Interviewer: What is the target, and where does the antibody sit on it?

Designer: It is riboflavin kinase from Devosia riboflavina. The antibody Fv covers helices and loops that present a positively charged patch beside a mixed hydrophobic and acidic surface. Every structure and binding outcome here is computed rather than measured.

Interviewer: Numbering runs sequentially along each chain. The target is: MGIRLSGCVIHGDKRGRKLGFPTANLSIAPGVELPPDGVYSCIVWLPGQTTHHGATASVGNNPTFDDVKERRVEIYIHDFDGTLYGHELNICLLTRLRDMRRFSGLDDLTGQTERDVAQSRAMLAHHALTGLLP

The starting Fv is: VH: QVQLVQSGAEVKKPGASVKVSCKASGYTFTDYAMNWMRQAPGQGLEWMGKINPTKSGTTYADKFQGRVTFTLDTSISTAYMELSRLRSDDTAVYYCAREGDYEQYFDYWGQGTLVTVSS VL: DVVMTQSPLSLPVTLGQPASISCRSSQSLLHRYGKTYLHWYLQKPGQSPQLLIYLGSNRASGVPDRFSGSGSGTDFTLKISRVEAEDVGVYYCMQALYFPYTFGQGTKLEIK

How does light-chain H31N change affinity for the target?

Designer: It is predicted to lower it sharply. In CDR-L1, H31 rests against target L106, D107 and T110 and hydrogen-bonds to T110. With asparagine, the antibody has no reliable modelled placement, so the cause is unclear. The parent sequence stays.

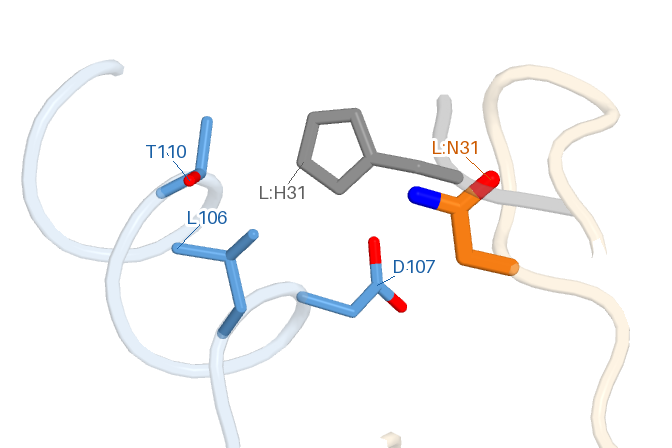
Light-chain H31N beside target L106, D107 and T110, with the old side chain gray, the new one orange and target residues blue. Dashes in these pictures mark polar contacts in a single prediction; the text goes by what most predictions agree on, which may be fewer bonds.

Interviewer: Would heavy-chain Y102W be considered an affinity-maturing substitution?

Designer: No, predicted affinity stays about flat. Either ring at this CDR-H3 position lies against target K14 and R15. Contacts appear elsewhere with target P63 and D66 but bring no clear benefit, so tyrosine stays.

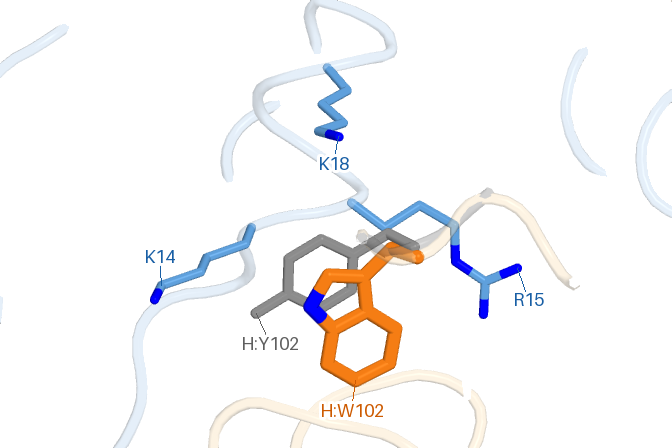
Heavy-chain Y102W with target K14, R15 and K18.

Interviewer: Does heavy-chain A33Y make this binder stickier?

Designer: Yes, stickier in the prediction. This CDR-H1 alanine has no steady target contact, whereas tyrosine hydrogen-bonds to target R15, probably because it is long enough to span the gap. Light-chain R32 also gains packing against target D107 and G111. This design becomes the parent sequence.

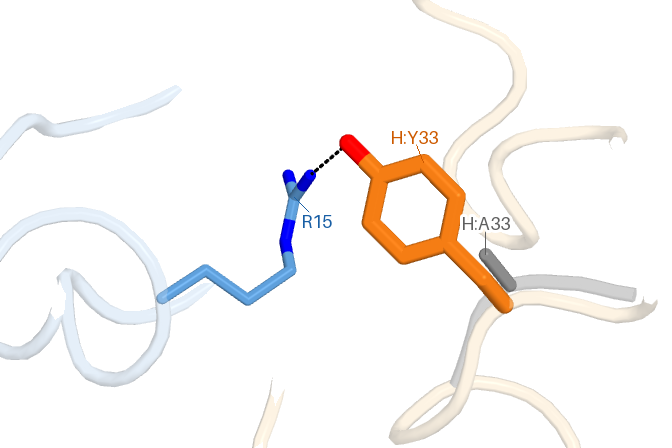
Heavy-chain A33Y with target R15.

Interviewer: What does heavy-chain D101Y do to affinity?

Designer: Computed affinity falls steeply. In CDR-H3, D101 sits against target K18, where a negative charge suits the lysine. A bulky neutral ring may spoil that match, though the new complex is too uncertain to show how. Aspartate stays.

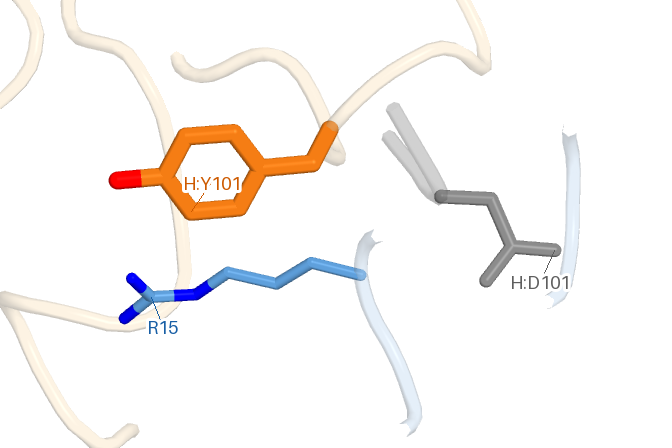
Heavy-chain D101Y with target R15, the old binder overlaid on the new pose.

Interviewer: Would light-chain H31S mature affinity?

Designer: No, modelled affinity is about level. Serine only grazes target D107, giving up histidine's packing and hydrogen bond, while heavy-chain K19 and T30 pick up target D66 and H11, respectively. Histidine's contacts are therefore dispensable here, and their loss cannot alone explain the asparagine result. The parent sequence keeps histidine.

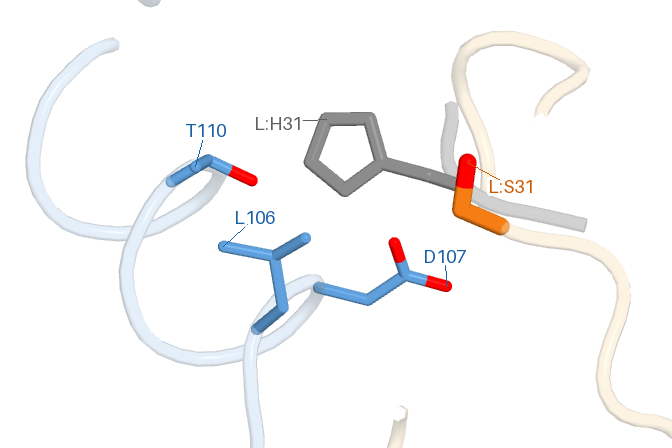
Light-chain H31S with target L106, D107 and T110.

Interviewer: Is the binder stickier with light-chain L97F?

Designer: No, it is predicted to be far less sticky. This CDR-L3 leucine touches target D107, and its backbone hydrogen-bonds to that of target L106. Phenylalanine leaves no dependable binding geometry. The ring may not fit where the backbones come so close, and leucine stays.

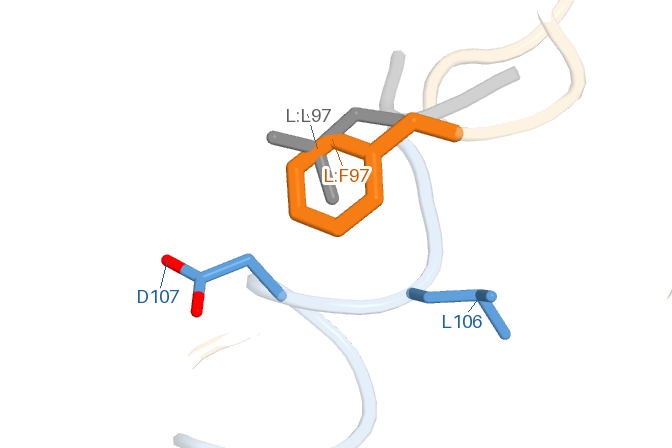
Light-chain L97F with target L106 and D107.

Interviewer: How does heavy-chain K50D change affinity?

Designer: It probably leaves it unchanged, by the prediction. This CDR-H2 lysine has no steady contact in the parent sequence, while aspartate forms a salt bridge with target R15. However, the antibody shifts, heavy-chain Y33 moves its hydrogen bond from target R15 to D13, and light-chain F99 loses packing against target S104. The gains and losses may cancel, and the substitution is not kept.

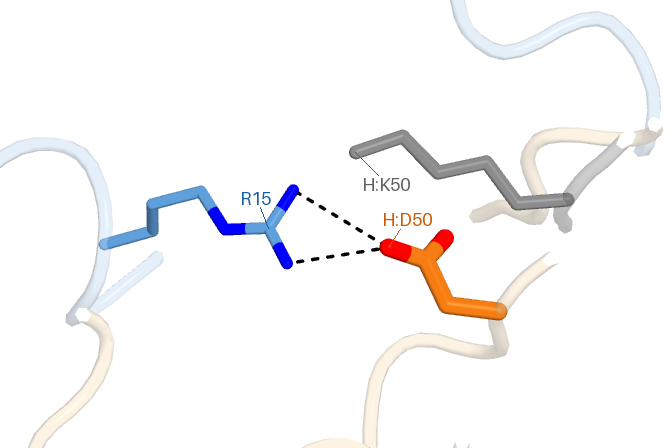
Heavy-chain K50D with target R15.

Interviewer: Would heavy-chain K50Q count as affinity-maturing?

Designer: Yes, it matures predicted affinity. Glutamine only brushes target R15, but the antibody shifts, and heavy-chain Y33 settles against target D13 and R15, hydrogen-bonding to D13. Removing a positive charge near R15 may help. Aspartate removes it too without a gain, so the neutral amide may allow a better overall fit. The parent sequence now carries heavy-chain A33Y/K50Q.

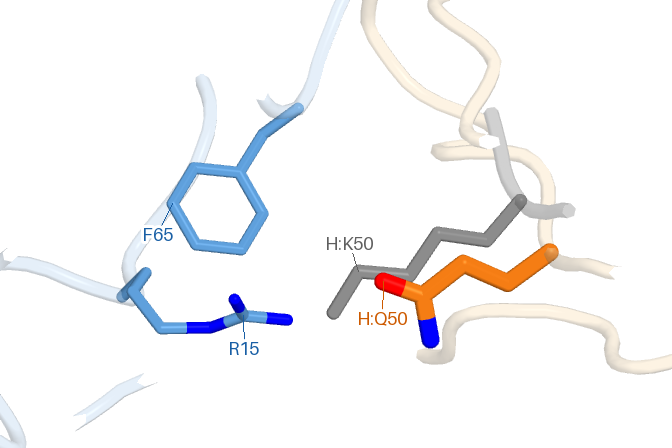
Heavy-chain K50Q with target R15 and F65.

Interviewer: Does light-chain F99N make the binder stickier?

Designer: No, less sticky as modelled. In CDR-L3, F99 lies over target S104 and G105 and shares a backbone hydrogen bond with S104. Asparagine keeps the bond but loses the packing, which suggests that the ring matters. Heavy-chain Y33 and N52 also lose hydrogen bonds to target D13. The parent sequence is unchanged.

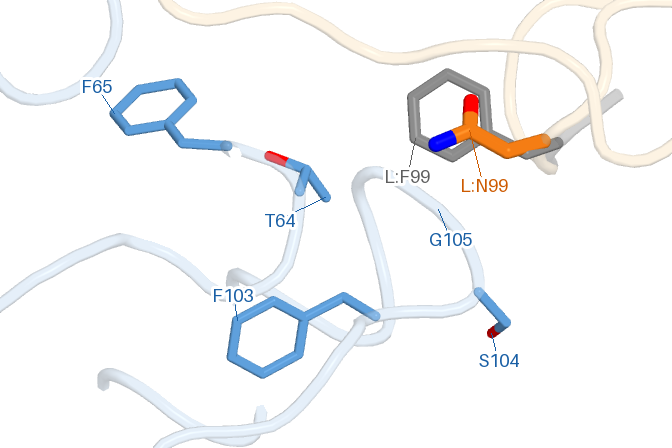
Light-chain F99N with target F103, S104 and G105.

Interviewer: How does affinity respond to heavy-chain G57F?

Designer: It is expected to stay much the same. Glycine at this CDR-H2 position makes no lasting contact, while phenylalanine reaches target R15 and N62, and its neighbours gain contacts with target T64, F65 and R72. The contacts do not explain why this brings no benefit. Glycine stays.

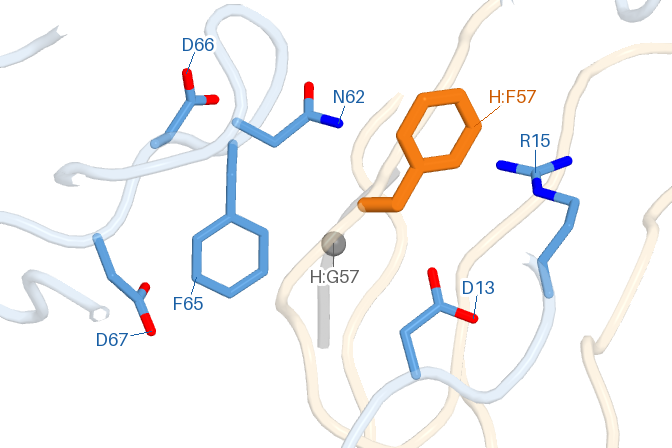
Heavy-chain G57F with target R15, N62 and F65.

Interviewer: Is light-chain F99W an affinity-maturing substitution?

Designer: Yes, computed affinity rises. Tryptophan preserves the backbone hydrogen bond to target S104 and the packing against S104 and G105, and it also reaches target F103. Its larger ring probably covers this loop more fully, which fits the decline with the smaller asparagine. It joins the parent sequence.

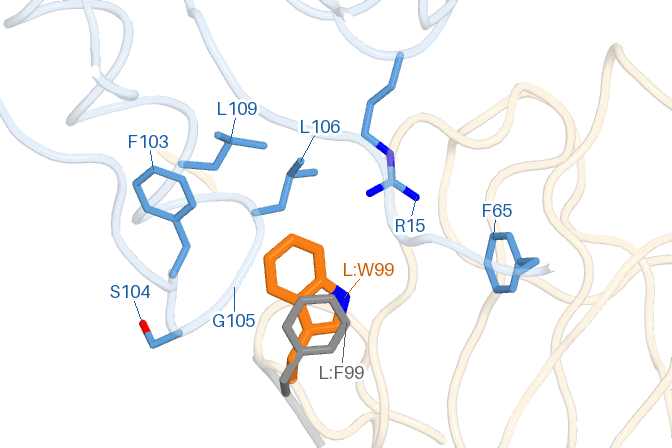
Light-chain F99W with target F103, S104, G105 and L106.

Interviewer: On this parent sequence, does heavy-chain Y102W make the binder stickier?

Designer: No, it is predicted to be about equally sticky. Tryptophan keeps tyrosine's contacts with target K14 and R15 and adds K18, but heavy-chain D101 loses its salt bridge to that lysine. This may be an even trade, and tyrosine stays.

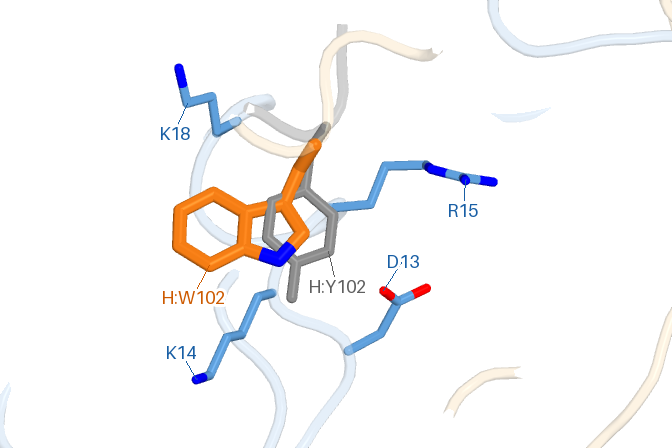
Heavy-chain Y102W with target D13, K14, R15 and K18.

Interviewer: How does heavy-chain K55H change affinity?

Designer: The prediction leaves it roughly unchanged. This CDR-H2 lysine just skims target N62, whereas histidine makes a backbone hydrogen bond to N62 and leans on target R72. Elsewhere, heavy-chain Q104 gains a hydrogen bond to target R15 while heavy-chain Y33 loses its bond to target D13. The contacts seem merely redistributed, and lysine stays.

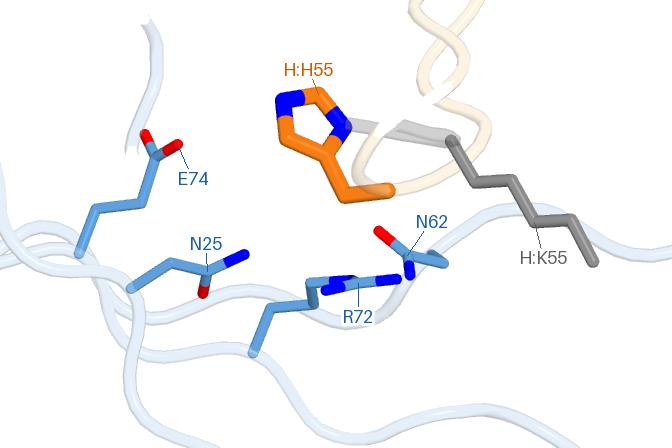
Heavy-chain K55H with target N25, N62, R72 and E74.

Interviewer: Would heavy-chain Y102E mature affinity?

Designer: No, it erodes modelled affinity. Glutamate still touches target K14 and R15, adds K18 and forms a salt bridge with target R17. But heavy-chain D101 loses its bridge to target K18, and heavy-chain Y33 its hydrogen bond to target D13. Tryptophan loses the same bridge without harm, so an aromatic face may suit the long stems of these basic side chains better than another acid does. Tyrosine stays.

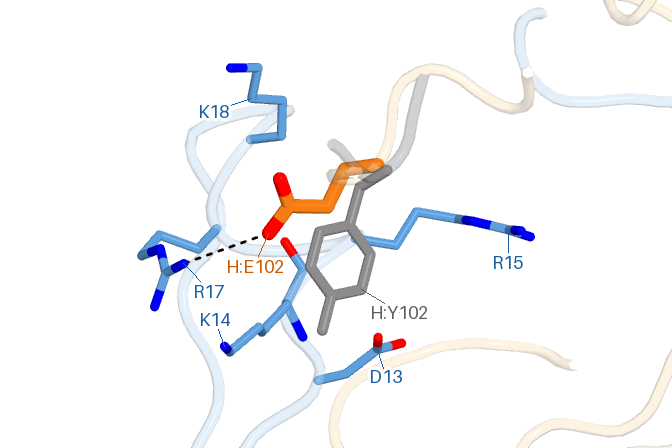
Heavy-chain Y102E with target K14, R15, R17 and K18.

Interviewer: Which design comes out best overall?

Designer: The one with heavy-chain A33Y/K50Q and light-chain F99W. It is predicted to bind far better than the start, with a confidently modelled interface. Its sequence is: VH: QVQLVQSGAEVKKPGASVKVSCKASGYTFTDYYMNWMRQAPGQGLEWMGQINPTKSGTTYADKFQGRVTFTLDTSISTAYMELSRLRSDDTAVYYCAREGDYEQYFDYWGQGTLVTVSS VL: DVVMTQSPLSLPVTLGQPASISCRSSQSLLHRYGKTYLHWYLQKPGQSPQLLIYLGSNRASGVPDRFSGSGSGTDFTLKISRVEAEDVGVYYCMQALYWPYTFGQGTKLEIK

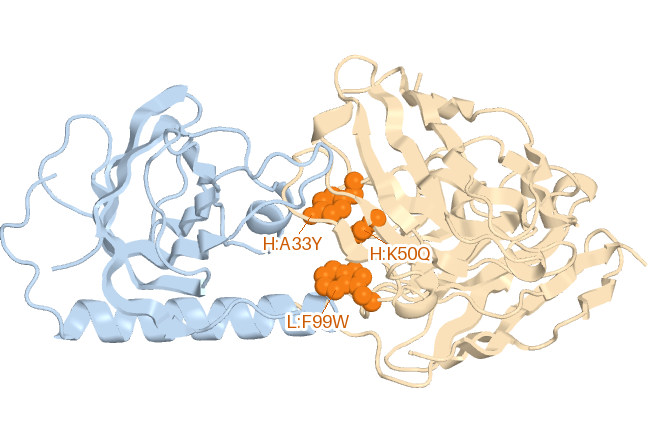
The whole final complex, with the target pale blue, the binder pale orange, and heavy-chain A33Y/K50Q and light-chain F99W as orange spheres.

Interviewer: What does this target want from a binder?

Designer: At the basic patch, the predictions favor a mix of acids and aromatic rings. Heavy-chain D31 pairs with target K14, heavy-chain E99 with target R15, and heavy-chain D101 and E103 with target K18, though of these acids only D101 is varied. Alongside them, the heavy chain does best with tyrosine at 33, neutral glutamine at 50 and an aromatic residue at 102.

Along target F103 to E114, they favor a large ring at light-chain 99 and leucine at light-chain 97, both with backbone hydrogen bonds to the target. Light-chain H31, R32 and Y33 cover the adjoining helix, with R32 pairing with target D107 and E114.

They argue against asparagine at light-chain 31 or 99, phenylalanine at light-chain 97, tyrosine at heavy-chain 101 and glutamate at heavy-chain 102. Serine is tolerated at light-chain 31. Extra contacts at heavy-chain 55 or 57 leave predicted affinity level, so each new contact has to be judged together with the rest of the interface.